User: The target is a complement regulator-acquiring protein from Borrelia turicatae. Its site spans helices, nearby loops and a strand at the C-terminus.

Target sequence: MLKEKLISELKKDTEGLIKVVNKDKTEVEDGTQYGMKDEVFKAVTNTVNNKTLDNDENKEARRLFYSSLKYDKEKIKDFAKILKNIESDGTNKGTWIKDIMSAGREHLQSNFEKIIDKVEKSKDKLDKLSLVDLKEVKTKFDEIKSQREAFIKAVGSLIASYKAKTDGIDSDSEKLIKHVEKEYKDLITVKIPGDEISI

Starting 82-residue minibinder: QKVEDMTDAEILEKGIAKIEKRLKEEAKEKYGNEYTIISFEAEPSAFDTLFVNVILDLKKKDGKLLILFYGYDKRDLEEILR

The two are predicted to dock like this:
Amino acid sequence: MLKEKLISELKKDTEGLIKVVNKDKTEVEDGTQYGMKDEVFKAVTNTVNNKTLDNDENKEARRLFYSSLKYDKEKIKDFAKILKNIESDGTNKGTWIKDIMSAGREHLQSNFEKIIDKVEKSKDKLDKLSLVDLKEVKTKFDEIKSQREAFIKAVGSLIASYKAKTDGIDSDSEKLIKHVEKEYKDLITVKIPGDEISI
Amino acid sequence: QKVEDMTDAEILEKGIAKIEKRLKEEAKEKYGNEYTIISFEAEPSAFDTLFVNVILDLKKKDGKLLILFYGYDKRDLEEILR
């Protein structure tokens, strides 16, 4: 009864999230890559292929970033304006944009998708787990979902503050940077502690 | 070679190799009585930040999987290489 409910929830959540990720992978970018192309993605070089993120070879990297914001095109466009203003500060160019994009967004989304894939590939074994093990799987699954939601919320709050012109952050890149450091440090923190899932 | 003299590509390559060795040794020590290591995956970030996603899969005799996840940033990679 509780075990059957947890199995059903895991299967349903996993299937739904796989469908969303697959839909995101089929999206066609507009010509500006949602405002990121010229000043954000061109400023960042993928060290694996030595090409800037705006290049065709980096389409999947860009898709991971968009998916980390649930592929909300308007939120991505609004965030692009903020990242452009951070980019205009010469002391933080490249470092902060890279940190923000990789911090939980590319890395968090990549781990999220890998966990979803592992659960999906093991779905026929879920009923063979003990209740304790199954609760642990559900708990870990919910933790990564919560981390992703916390990130999305932080980006939304920063966008709202930017639009409201809080503390002049919309017109002064130094004030914007200080505001992010003080109120939104999690956006630039990349550390994901070690974790485990038993299936 | 000193870490300060390494390119980012060298830090990634050598760092991942050291991570693999260390994690496999730790997993064998902690889980080796019940689990066998079946795969190691390391995926560098597409962004220019020297970040690596690492997954280590272990398997028990009864088929149960233990999947370990780690994230290593530039500081972590430099530290493991020292």

Model: Every structure and outcome here is a computational prediction, and none comes from an assay.

User: Binder loop residue S45 hydrogen-bonds to target E106, F47 rests against target V44, L53, M101 and S102, and strand residue G71 grazes target I192. What does S45N/F47G/G71S do?

Model: The calculation disfavors it, so the starting design stays. No reliable pose emerges, though losing the phenyl ring may cost hydrophobic contact.

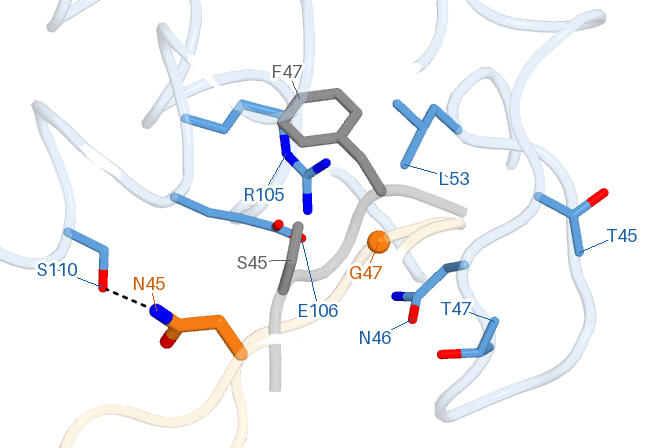
F47G and S45N near target L53 and E106, with old side chains gray, new ones orange and target residues blue. In every panel, a dashed line is a polar contact in that particular model; the discussion ignores those that don't recur across predictions.

User: What about L65M/Y70W/D73L? In the binder's third strand, L65 pairs backbones with target I199 and Y70 touches target G194, while loop residue D73 brushes target K191.

Model: This is a poorer predicted binder than the start. Its placement is too uncertain to show why.

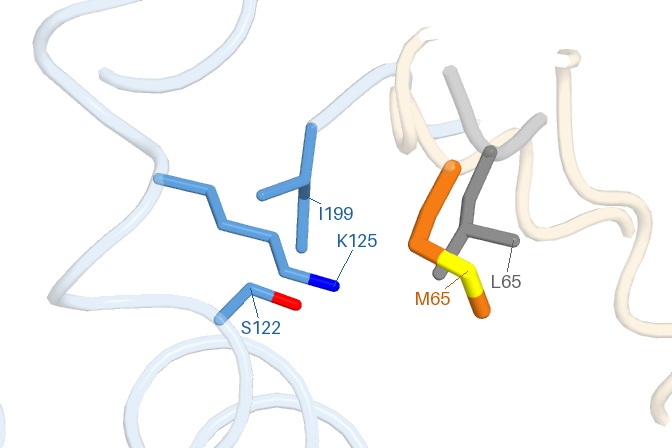
L65M beside target S122, K125 and I199.

User: And A46S/F47V? Binder A46 lightly touches target N46, T47, L53, A61 and E106, and F47 has its largely hydrophobic contacts.

Model: The calculation strongly favors it, making it the best design so far. The S46 backbone hydrogen-bonds to target N46. V47 meets target N46, A61 and R105 and pairs backbones with target T47, which binder T49 now also engages. The smaller, branched valine may let the loop settle differently, but neither substitution is tested alone.

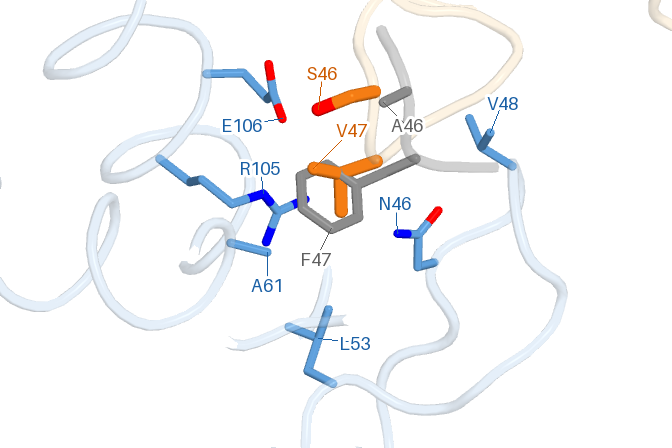
F47V and A46S near target N46, A61 and R105, with the old binder overlaid on the new pose.

User: From there, how does S46V/N53H fare? S46 has that backbone bond, and N53, in the second strand, lies against target K114.

Model: It is expected to enhance affinity greatly and is carried forward. V46 keeps the backbone bond, which needs no serine hydroxyl. H53 touches target E106, S110 and K114 and hydrogen-bonds to S110. Imidazole offers both a flat surface and polar nitrogens, plausibly suiting this helix, although V46 may contribute.

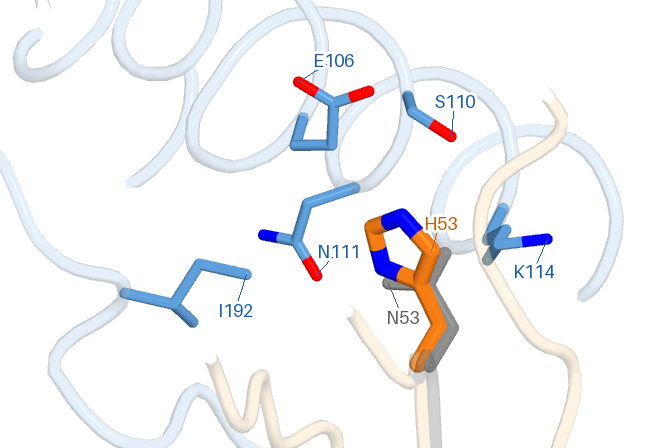
N53H among target E106, S110 and K114.

User: What of T49H/K64R/L68K? Binder loop residue T49 hydrogen-bonds to target T47 and touches V48. In the third strand, K64 salt-bridges target D133 and touches I199, while L68 leans on target E196.

Model: The set is predicted to be advantageous and gives the best design so far. H49 retains the bonds to target T47. R64 keeps lysine's partners, adding contact with target L129 and hydrogen bonds to S198, and K68 salt-bridges target E196. Arginine's extra donors and better charge matching could both help.

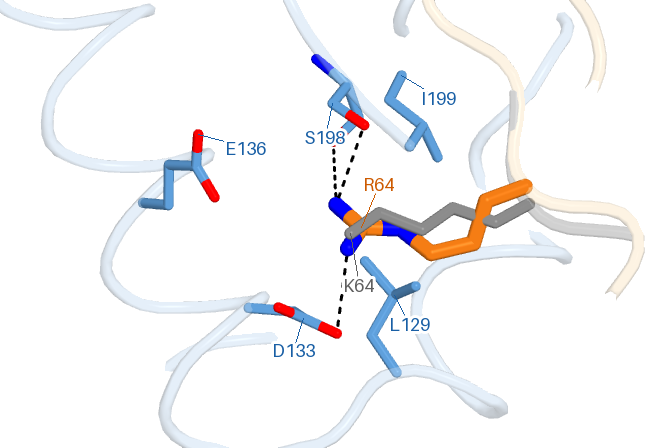
K64R with target L129, D133 and S198.

User: How about V47P/H53Q/K68R? These binder positions supply the backbone pairing with target T47, the hydrogen bond to S110 and the bridge to E196.

Model: It is predicted to be very damaging, and no dependable pose results. Proline lacks an amide hydrogen and restricts the backbone, which might disrupt the loop pairing.

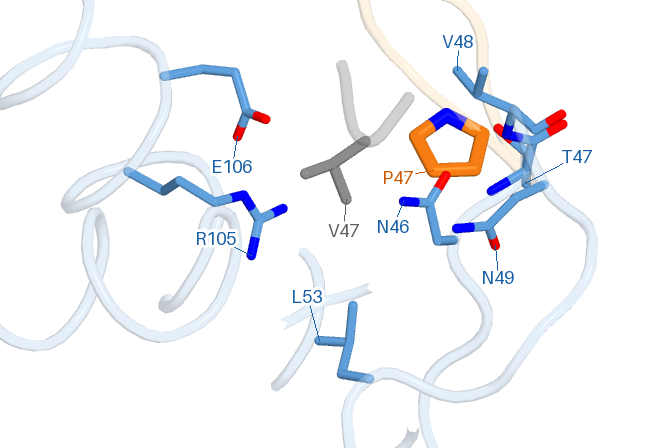
V47P near target N46, T47 and R105, with the variant overlaid on the earlier pose.

User: And E43Q/D48Y/I67K? Binder E43, in the first strand, salt-bridges target K114. D48 skims target T47, V48 and E106, while third-strand I67 contacts target K118 and pairs with I197.

Model: Predicted affinity is sharply reduced. The pose is unresolved, but removing acids and adding a lysine near the target's lysines could cause repulsion.

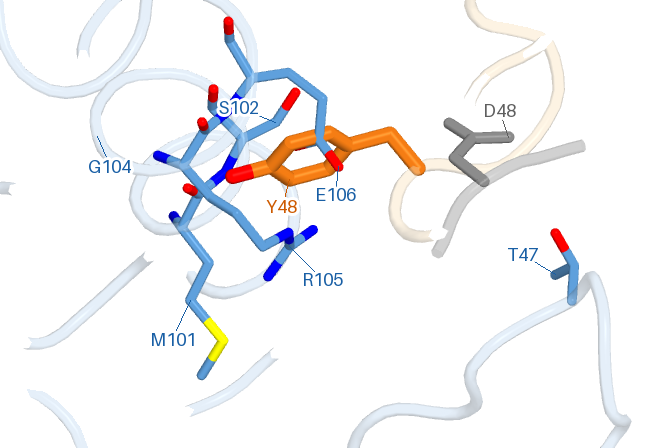
D48Y near target T47, S102 and E106, with the variant superimposed on the earlier pose.

User: What happens with V47L/R64Q/F69L? V47 holds target T47, R64 bridges to target D133, and third-strand F69 lies against target K114, I115 and K118 while pairing with D195.

Model: The design is strongly disfavored by the calculation. L47 shifts toward target L53, M101 and S102, losing the pairing. Q64 has only a hydrogen bond in place of the bridge, and L69 touches target N111 and I115 without pairing. Leucine sits much as F47 does, suggesting that larger side chains redirect the loop.

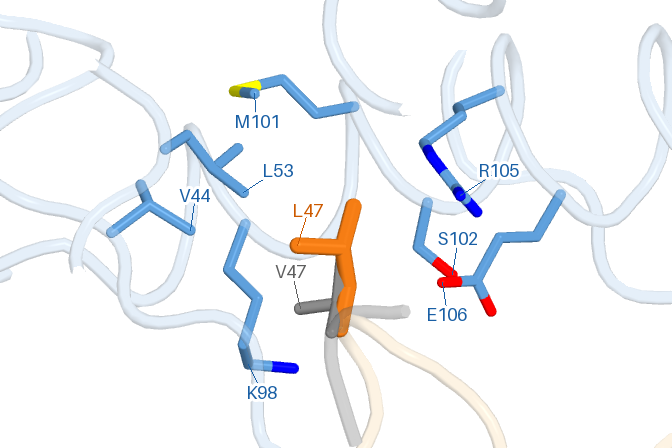
V47L near target L53, M101 and S102, with the old binder overlaid on the new pose.

User: Consider F51D/I67W. Binder loop residue F51 covers target E106 and H107, and I67 sits against target K118 and I197.

Model: That makes a much poorer predicted binder. D51 hydrogen-bonds to target S102 and H107, and W67 additionally reaches target V119 and I199, but pairing with target T47 slips from binder V47 to V46. That shift, or an acid near target E106, may outweigh the new contacts.

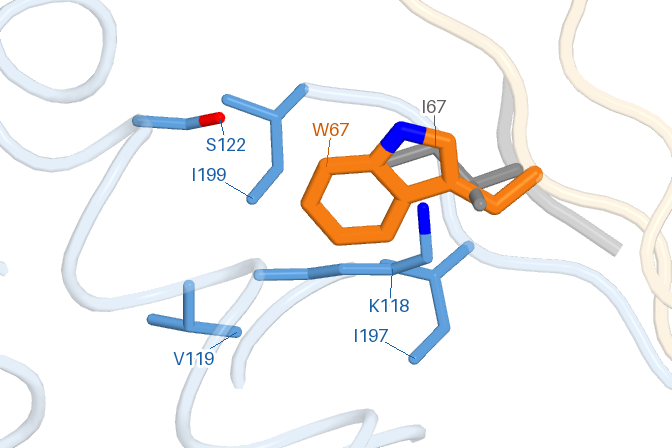
I67W among target K118, V119, I197 and I199.

User: And H49Q/F51Y, where H49 hydrogen-bonds to target T47 and F51 contacts target E106 and H107?

Model: The pair is predicted to be harmful. Q49 touches target T47 without bonding, Y51 keeps only target H107, and binder D73 loses a salt bridge to target K191. The missing polar contacts may explain it.

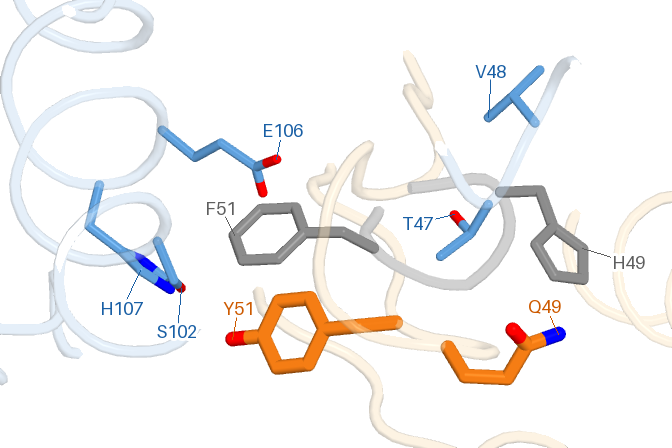
F51Y and H49Q beside target T47, E106 and H107.

User: What does H53Y/I67L do? H53 hydrogen-bonds to target S110, and I67 adjoins target K118 and I197.

Model: A large reduction in affinity is expected, with no trustworthy pose. Tyrosine may be too long here, or leucine may suit the strand less than beta-branched isoleucine.

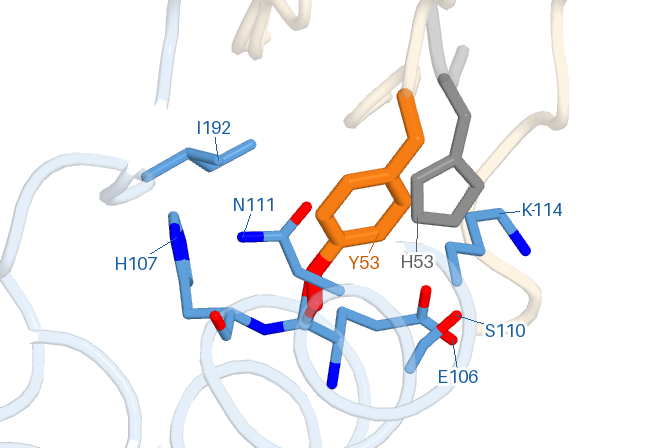
H53Y near target E106, S110 and K114.

User: How does D57E/R64F compare? Second-strand D57 salt-bridges target K118, while R64 engages target L129, D133, S198 and I199.

Model: The calculation disfavors it. E57 preserves its bridge, but F64 retains only target L129, probably because a phenyl ring cannot replace arginine's charge and donors.

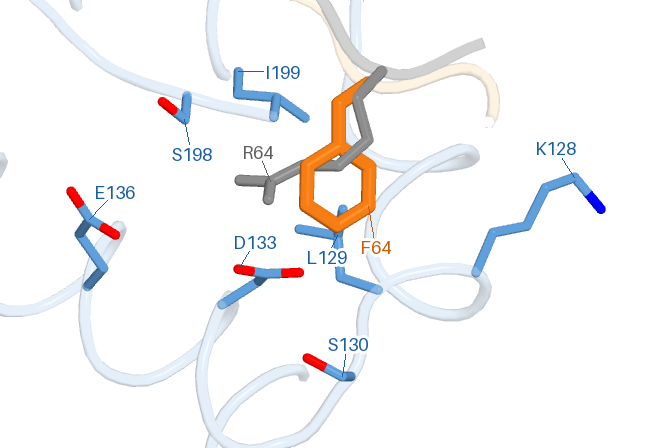
R64F beside target L129, D133 and S198.

User: And V47G/L65I? V47 nestles against target N46, A61 and R105, and L65 pairs with target I199.

Model: This is predicted to be very harmful. Both backbone pairings survive and I65 reaches target K125, but valine's packing disappears and binder H49 loosens its contact with target T47. Glycine may leave the loop too flexible.

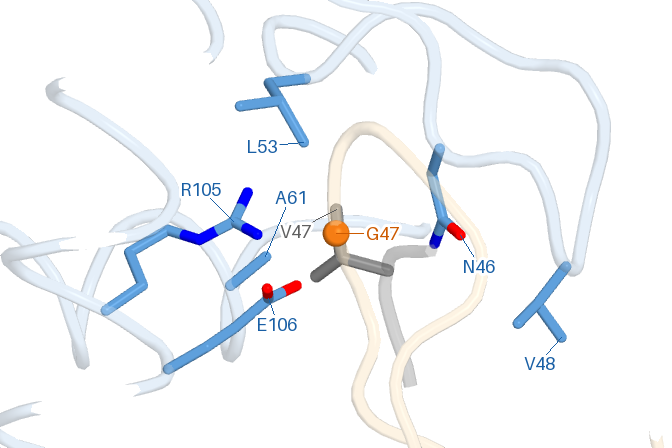
V47G near target N46, A61 and R105.

User: What about I19L/V47A/H53D? I19, in the binder's first helix, has no persistent target contact, V47 sits by target A61, and H53 lies against target E106 and K114.

Model: It is a far poorer predicted binder. L19 stays off the interface, A47 moves to target K98, and D53 hydrogen-bonds to target H107. Alanine may be too small to seat the loop, and target E106 may repel aspartate.

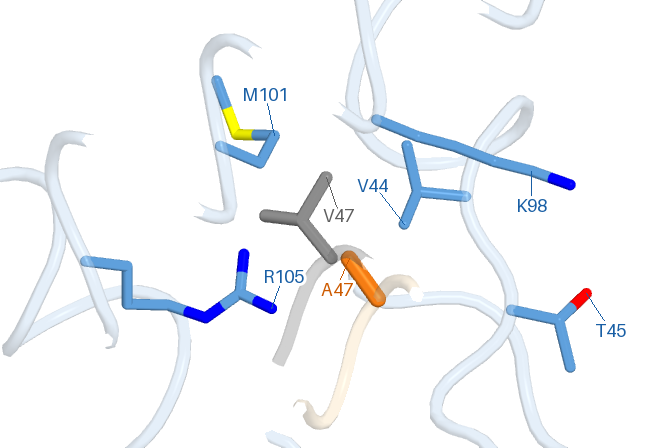
V47A near target K98 and M101, with the old binder superimposed on the new pose.

User: And F51L/D76N? F51 contacts target E106 and H107, and D76, in the binder's second helix, salt-bridges target K191.

Model: The calculation heavily disfavors it and cannot place it reliably. Losing either the aromatic face or the charge could be responsible.

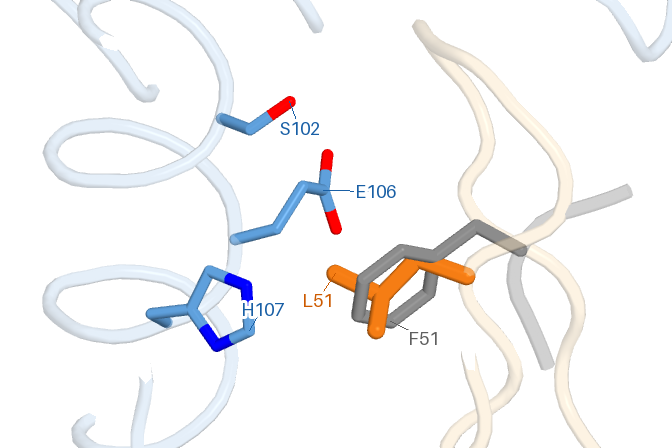
F51L beside target S102, E106 and H107.

User: What of E43D/D76R, at the binder acids that bridge to target K114 and K191?

Model: It is expected to reduce affinity greatly. D43 keeps its bridge, but R76 finds no stable partner and the binder loop around V46 rearranges. Repulsion from target K191 is a plausible cause.

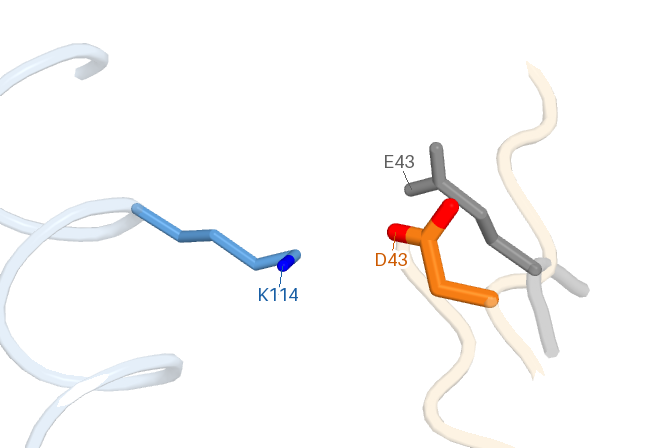
E43D beside target K114.

User: Which design is best overall?

Model: It carries A46V/F47V/T49H/N53H/K64R/L68K and is a far better predicted binder than the start, with a confidently modelled interface.

Final sequence: QKVEDMTDAEILEKGIAKIEKRLKEEAKEKYGNEYTIISFEAEPSVVDHLFVHVILDLKKKDGRLLIKFYGYDKRDLEEILR

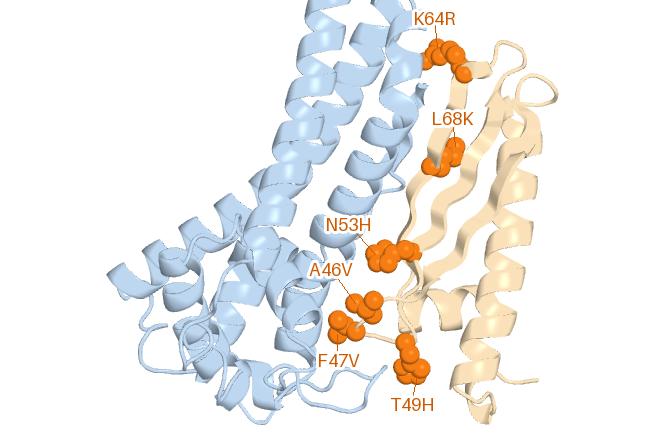
The final complex, with the target pale blue, the binder pale orange and side chains that differ from the start as orange spheres.

User: What does this target want from a binder?

Model: The predictions favor a binder strand that pairs with target D195, I197 and I199 through hydrophobic F69, I67 and L65. Around it they favor complementary charges: binder R64 and K68 facing target D133 and E196, and binder acids at 43, 57, 73 and 76 facing target K114, K118 and K191. In the binder loop, compact V47, flanked by V46 and H49, suits target N46 and T47, while binder F51 and H53 lay rings against the target helix, with H53 also hydrogen-bonding.

The predictions argue against glycine, alanine, proline or larger hydrophobic residues at binder position 47, acids at 51 or 53, replacing I67, and removing the charges at 64 or 76. Because the substitutions come in groups, each single-position preference remains an inference.